Interviewer: An exposed leucine, followed directly by a proline, marks the binding site on this bacterial HTH arsR-type domain-containing protein.

The target sequence is: MGAQLVKDKDSILQRYARVLKVLGNPLRLKIVTALMEKRCRVGKLTDCVNEKLPIISQQIAILRKEGLIEGDRDKNSIKYRIKDRFTKNLIQFVLKELNKENDY

The starting minibinder is: EMTIDEAFELYDLLVEEYEDGDFSDDEDKKEDKNETLDDLRKVAKVLKDYPDDEEAKKLKKELEKLIKKLEK

Predicted starting complex, target first:
């Protein structure tokens, strides 16, 4: 959440709109959903996302700068998690809807 | 081109790919290994421009070790 001192609904909606704008990029949405899926490890992101690693790193840097995800470096390993509760619920909903599309 | 923050992110992802990767003598894996080497060299080039950044200094040492391992 960062240092949020905002208490009114308009400021909260502006935050939500920003999250939606950032996730409104197909590659960024694909990356965030892949990071949430346990079958897609970080070391296999190029396969999961079907994109070159330098391009993926650019989008992850954007996602981190915008406060949607955070990374925890533990020695030579990194783990990503969704930092924002709104984003987490949104991506969980996207994954649930994707599963429905694949059940036919 | 690549910012230092993007270079740090790329390095973290390359280390994860190396840890999960199988860089055997398999012909299909040789191209992946070369791509990894090329990406590591891109990171090294960016880090060269930030000689006073402490994290860049640490990563440069680890980067050199990883490049050496992959070059055999």
């Amino acid at each position: 959440m960062g240092a949020q001192l905002v208490k009114d609904k308009d400021s909260i909606l502006q935050r939500y709109a920003r999250v939606l704008k950032v996730l409104g990029n197909p590659l960024r949405l694909k990356i965030v959903t892949a990071l949430m899926e346990k079958r897609c490890r970080v070391g296999k992101l190029t396969d999961c996302v079907n994109e070159k690693l330098p391009i993926i790193s650019q989008q992850i840097a954007i996602l981190r700068k915008e406060g949607l995800i955070e990374g925890d470096r533990d020695k030579n390993s990194i783990k990503y998690r969704i930092k924002d509760r709104f984003t987490k619920n949104l991506i969980q909903f996207v994954l649930k809807e994707l599963n429905k599309e694949n059940d036919y | 081109e690549m910012t230092i923050d993007e270079a740090f992110e790329l390095y973290d992802l390359l280390v994860e790919e190396y840890e999960d990767g199988d860089f055997s003598d398999d012909e299909d894996k040789k191209e992946d290994k070369n791509e990894t080497l090329d990406d590591l060299r891109k990171v090294a080039k960016v880090l060269k421009d930030y000689p006073d950044d402490e994290e860049a200094k640490k990563l440069k040492k680890e980067l050199e070790k990883l490049i050496k391992k992959l070059e055999k």

How do they meet?

Designer: The binder's first helix lies across the target's Leu53, Pro54, Ser57 and Ile60 and reaches the strand around Ile78, while its second and third helices touch the edges. All structures and binding effects here are computed, and only experiments could confirm them.

Interviewer: What happens when the binder takes p.Leu14Val and p.Glu55Gln?

Designer: Leu14 rests against target Leu53, and Glu55 forms a salt bridge with target Arg73. The variant ranks worse, with no reliable binding arrangement. A shorter hydrophobic side chain or the lost charge could each be responsible.

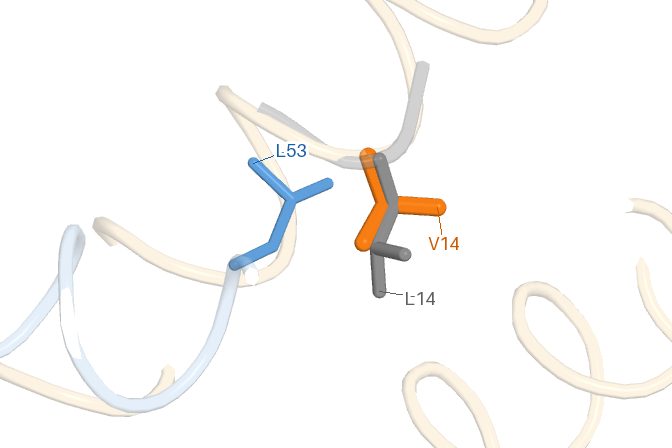
The p.Leu14Val edit beside target Leu53, with the old side chain gray, the new one orange and target residues blue, as in the other close-ups. The close-ups each come from a single predicted structure, whose polar contacts are dashed; the text follows the consensus of the predictions, so the two can differ.

Interviewer: And p.Glu16Tyr?

Designer: Glu16 fits against the target's Val42, Ser77 and Ile78, hydrogen bonding to Ser77 and the Ile78 backbone. Tyrosine is expected to reduce affinity sharply, and the binder cannot be placed with confidence. The ring is probably too bulky to preserve that backbone bond.

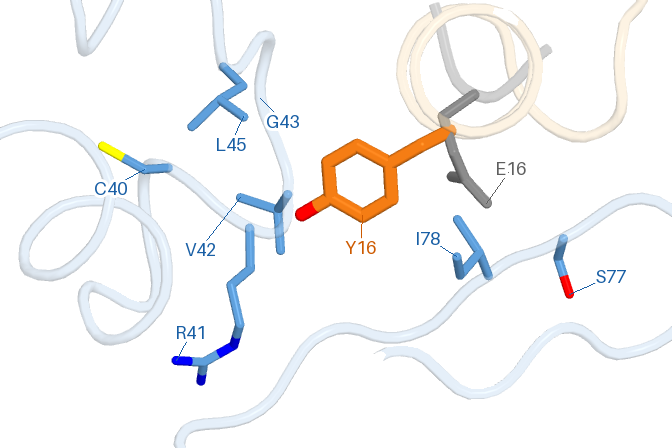
The p.Glu16Tyr edit near target Val42, Ser77 and Ile78.

Interviewer: What about p.Glu35Pro with p.Asp39Glu, in the second helix?

Designer: Glu35 pairs with the charge of target Lys52, and Asp39 touches target Pro54. The calculation disfavors the variant and leaves its position uncertain. Proline removes the charge and tends to distort helices, though the longer glutamate may also contribute.

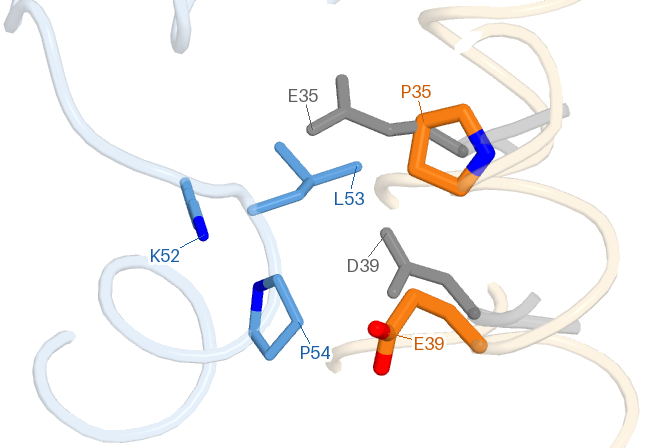
The p.Glu35Pro and p.Asp39Glu edits near target Lys52, Leu53 and Pro54.

Interviewer: How does p.Glu6Ser fare?

Designer: Glu6 leans on target Gln58. Predicted binding is improved, so this becomes the parent sequence. Ser6 keeps that contact and hydrogen bonds to target Ser57. Elsewhere, binder Asp20 gains a salt bridge to target Lys44, while binder Leu13 leaves target Ile56. A short hydroxyl side chain seems to suit this polar patch.

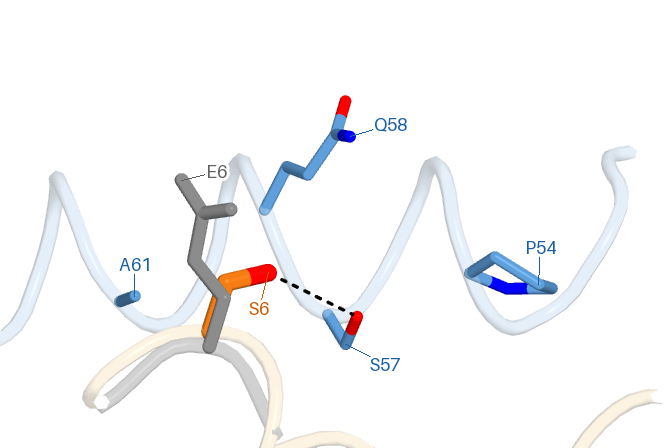
The p.Glu6Ser edit near target Ser57 and Gln58.

Interviewer: What does p.Ser24Asp do?

Designer: Ser24 sits in a loop, without lasting target contact. Predicted binding is essentially unchanged, and the parent sequence stays. Aspartate finds no partner either, which probably explains it, although binder Ser6 slips off target Gln58.

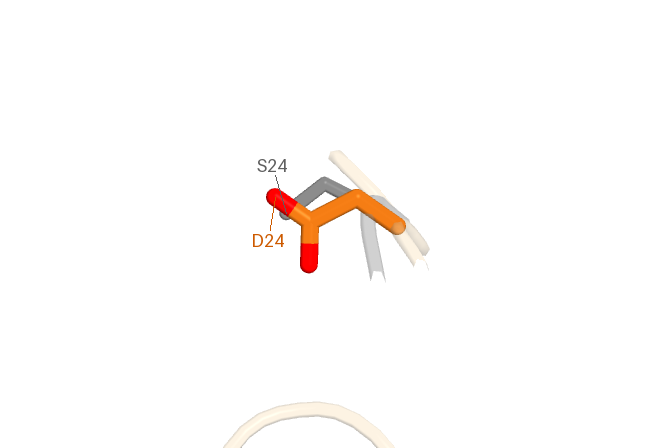
The p.Ser24Asp edit, with no target residue close enough to draw.

Interviewer: Suppose p.Glu9Thr comes with p.Glu19Asn?

Designer: Glu9 touches the target's Ser57 and Ile60, hydrogen bonds to its Tyr80 and forms a salt bridge with its Arg64. Glu19 only grazes target Asn76. The pair is expected to enhance affinity, and both edits enter the parent sequence. Thr9 retains just Ser57 and Ile60, while Asn19 hydrogen bonds to the Asn76 backbone. Either edit could supply the gain, but the Arg64 bridge appears dispensable.

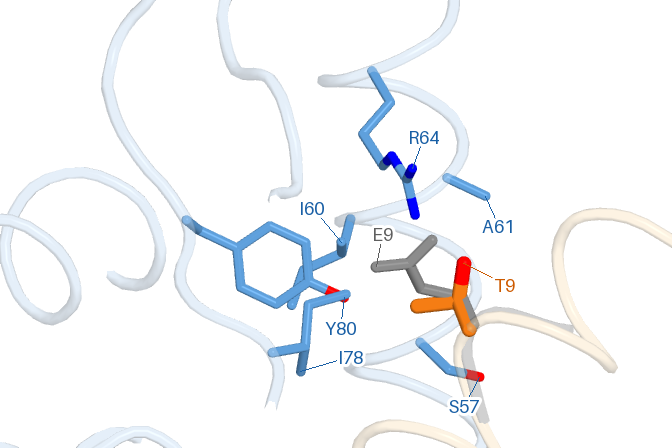
The p.Glu9Thr edit near target Ser57, Ile60, Arg64 and Tyr80.

Interviewer: And p.Met2Gln with p.Glu17Met?

Designer: Met2 brushes target Pro54, and Glu17 hydrogen bonds to target Thr46. The variant ranks about level and is not kept. Gln2 bonds to the Pro54 backbone, Met17 settles against target Leu53, and the backbone of binder Glu1 bonds to target Gln58. These gains may merely offset the lost Thr46 bond.

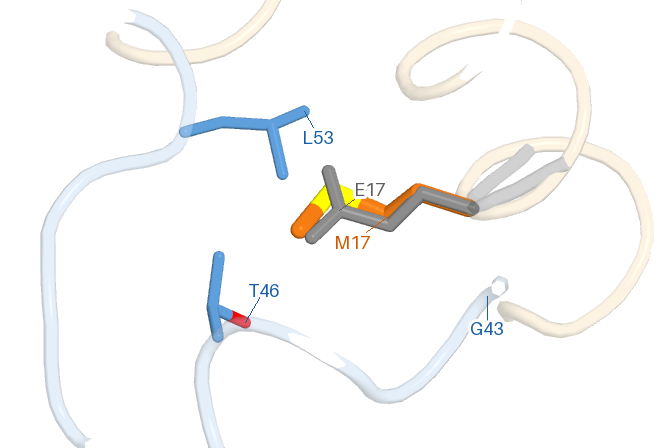
The p.Glu17Met edit near target Thr46 and Leu53.

Interviewer: Does p.Asp39Asn make a difference?

Designer: Asp39 lies against target Pro54. The calculation shows no real preference, so aspartate stays. Asparagine makes the same contact with a similar shape, suggesting that the charge matters little.

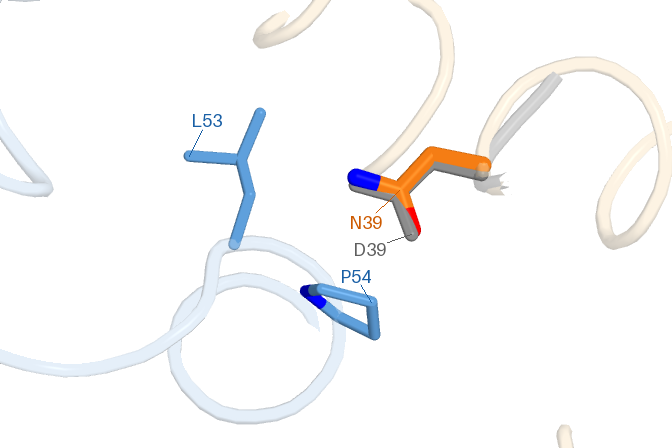
The p.Asp39Asn edit near target Leu53 and Pro54.

Interviewer: What of p.Thr9Ser with p.Glu35Trp?

Designer: Thr9 contacts target Ser57 and Ile60, and Glu35 has its salt bridge to target Lys52. This variant is predicted to destabilize the complex greatly. Ser9 keeps both neighbors, but Trp35 moves to target Leu53. Among other shifts, binder Asn34 bonds to target Thr46 and binder Ser6 loses target Gln58. The missing salt bridge, the bulky ring or the loss of threonine's methyl group could all be costly.

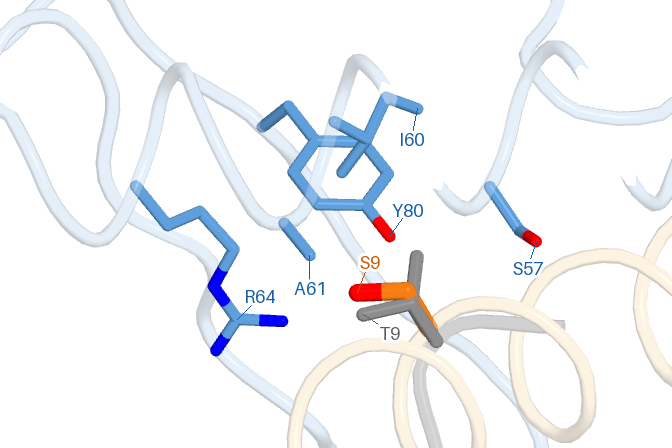
The p.Thr9Ser edit near target Ser57 and Ile60.

Interviewer: How about p.Val15Ala?

Designer: Val15 makes only glancing contact with target Asn76. With alanine, predicted binding is reduced. Ala15 has no steady target contact, but so small a loss does not readily explain the result.

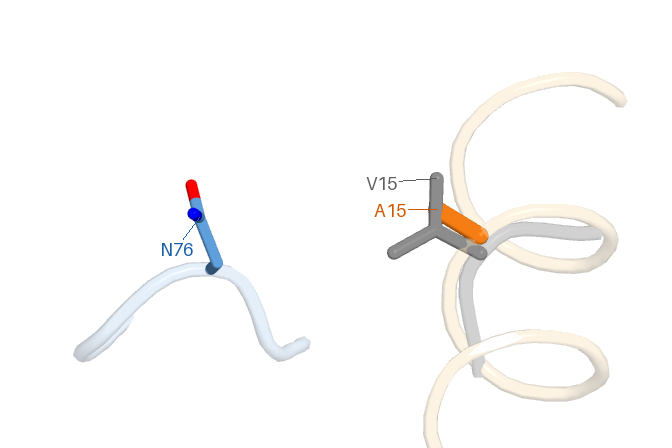
The p.Val15Ala edit near target Asn76.

Interviewer: And p.Glu16Phe together with p.Lys42Trp?

Designer: Glu16 holds the backbone of target Ile78, beside target Val42 and Ser77, while binder Lys42 skims target Pro54. The variant ranks far worse, and no dependable complex emerges. Phenylalanine has no side-chain group to make that hydrogen bond and echoes the tyrosine result, but the tryptophan's share is unknown.

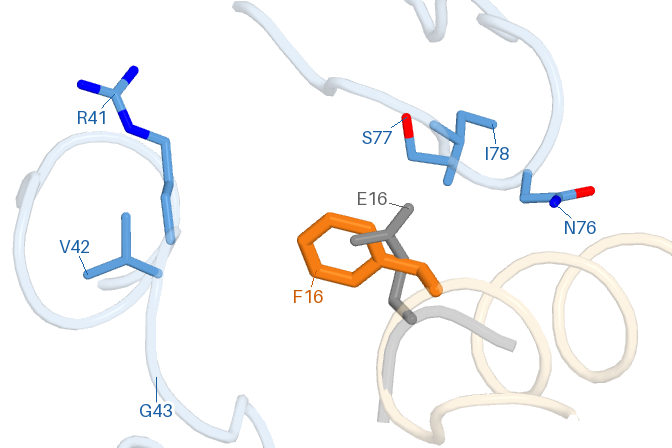
The p.Glu16Phe edit near target Val42, Ser77 and Ile78.

Interviewer: What happens with p.Glu31Lys and p.Lys42Leu?

Designer: Glu31 has no regular target partner, and Lys42 hardly reaches target Pro54. The pair is favored by the calculation and joins the parent sequence. Leu42 now packs against Pro54, as does binder Met2, while Lys31 remains without a partner. Nonpolar cover for the proline ring is a plausible reason, though the charge reversal could also help.

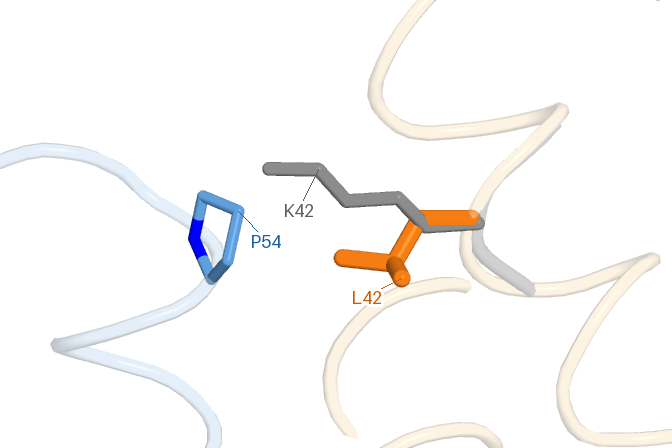
The p.Lys42Leu edit beside target Pro54.

Interviewer: What about p.Glu16Thr with p.Glu17Gln?

Designer: Glu16 has its Ile78 backbone bond and contacts at target Val42, Ser77 and Ile78, while Glu17 now rests on target Leu53. Predicted binding barely moves, and neither edit is kept. Thr16 preserves the bond and still touches Val42 and Ser77, which may be enough. Gln17 only brushes the target's Gly43, Thr46 and Leu53.

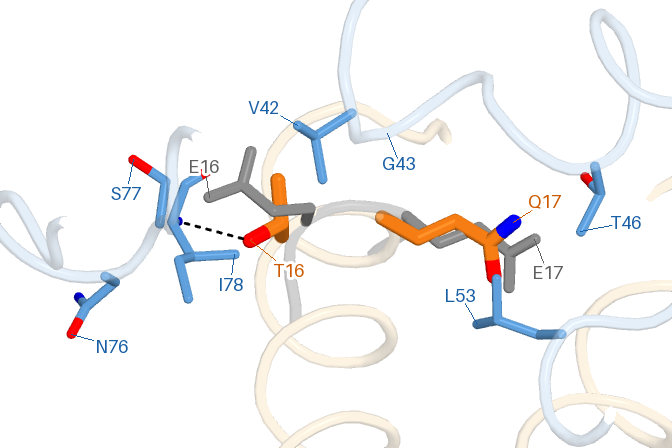
The p.Glu16Thr and p.Glu17Gln edits near target Val42, Thr46, Leu53, Ser77 and Ile78.

Interviewer: And p.Leu13Met with p.Asp39Glu?

Designer: Leu13 sits among the target's Leu53, Ser57, Ile60 and Tyr80, and Asp39 adjoins target Pro54. The combination is expected to reduce affinity. Met13 adds target Val42, Leu45 and Ile56 but loses Tyr80, and Glu39 still touches Pro54. Flexible methionine may fit less snugly despite its reach. However, p.Asp39Glu also appears in an earlier disfavored pair, so it may be the cause.

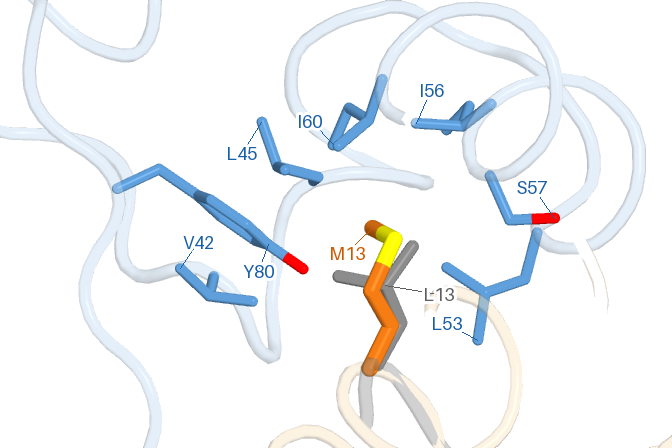
The p.Leu13Met edit among target Val42, Leu45, Leu53, Ile56, Ser57, Ile60 and Tyr80.

Interviewer: What does p.Glu16Thr do alone?

Designer: It replaces the glutamate lying against target Val42, Ser77 and Ile78. The variant ranks alongside the parent sequence, which stands. Thr16 gives up packing on Ile78 but keeps the backbone bond, and binder Val15 draws closer to target Asn76. The bond seems to matter more than the charge.

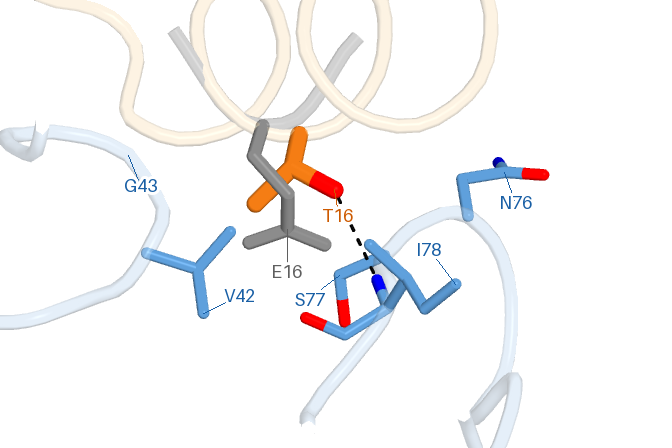
The p.Glu16Thr edit near target Val42, Asn76, Ser77 and Ile78.

Interviewer: And p.Glu16Thr combined with p.Asp39Asn?

Designer: Glu16 bonds to target Ile78, and Asp39 meets target Pro54. Again, predicted binding is about unchanged. Thr16 and Asn39 retain those interactions, and binder Asn19 nestles against target Asn76. Both charges appear expendable, even together, but neither edit is carried forward.

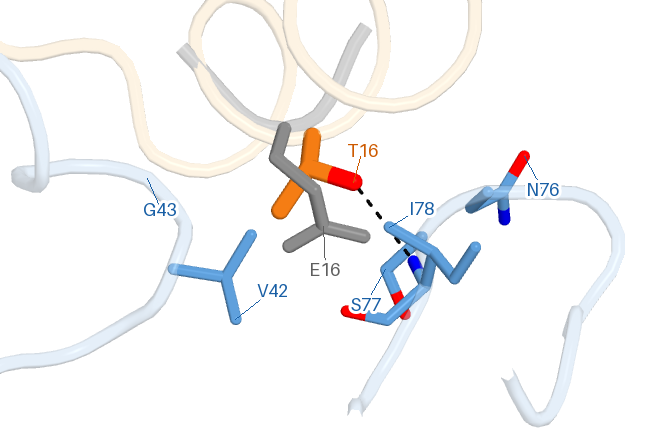
The p.Glu16Thr edit, from the variant with p.Asp39Asn, near target Val42, Asn76, Ser77 and Ile78.

Interviewer: Which design comes out best overall?

Designer: The one carrying p.Glu6Ser, p.Glu9Thr, p.Glu19Asn, p.Glu31Lys and p.Lys42Leu. It ranks far better than the start, and its interface is predicted with confidence.

Its sequence is: EMTIDSAFTLYDLLVEEYNDGDFSDDEDKKKDKNETLDDLRLVAKVLKDYPDDEEAKKLKKELEKLIKKLEK

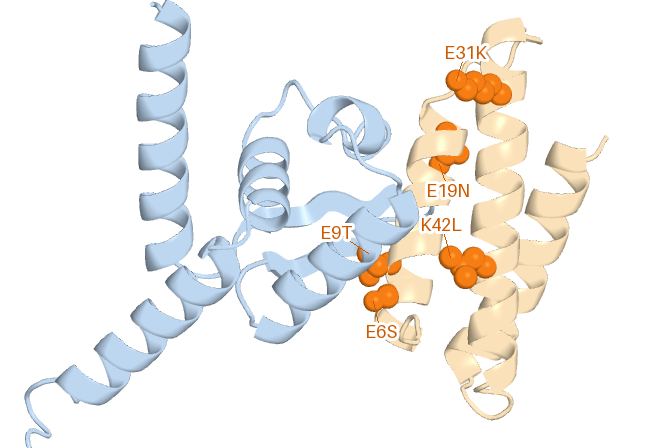
The whole final complex, with the target pale blue, the binder pale orange and side chains that differ from the start as orange spheres.

Interviewer: So what does this target want from a binder?

Designer: The predictions favor a hydrophobic center, with binder Leu10, Leu13 and Leu14 around target Leu53, and Leu13 also reaching target Ile60 and Tyr80. Binder Leu10, Met2 and Leu42 cover target Pro54. Near target Ser57, they favor small polar side chains, Ser6 and Thr9, although only the serine's benefit is isolated.

Binder position 16 seems to need a nonaromatic side chain that hydrogen bonds to the target's Ile78 backbone, and glutamate or threonine serves. Asn19 similarly bonds to the backbone of target Asn76. At the rim, binder Asp12 and Glu55 pair with target Arg73, and binder Asp20 with target Arg41.

The calculations argue against aromatic rings at binder position 16 and alanine at 15. Proline or tryptophan at 35, glutamate at 39, methionine at 13, valine at 14, serine at 9, glutamine at 55 and tryptophan at 42 are less certain liabilities, since each appears only in disfavored pairs. Extra contacts alone do not ensure better predicted binding.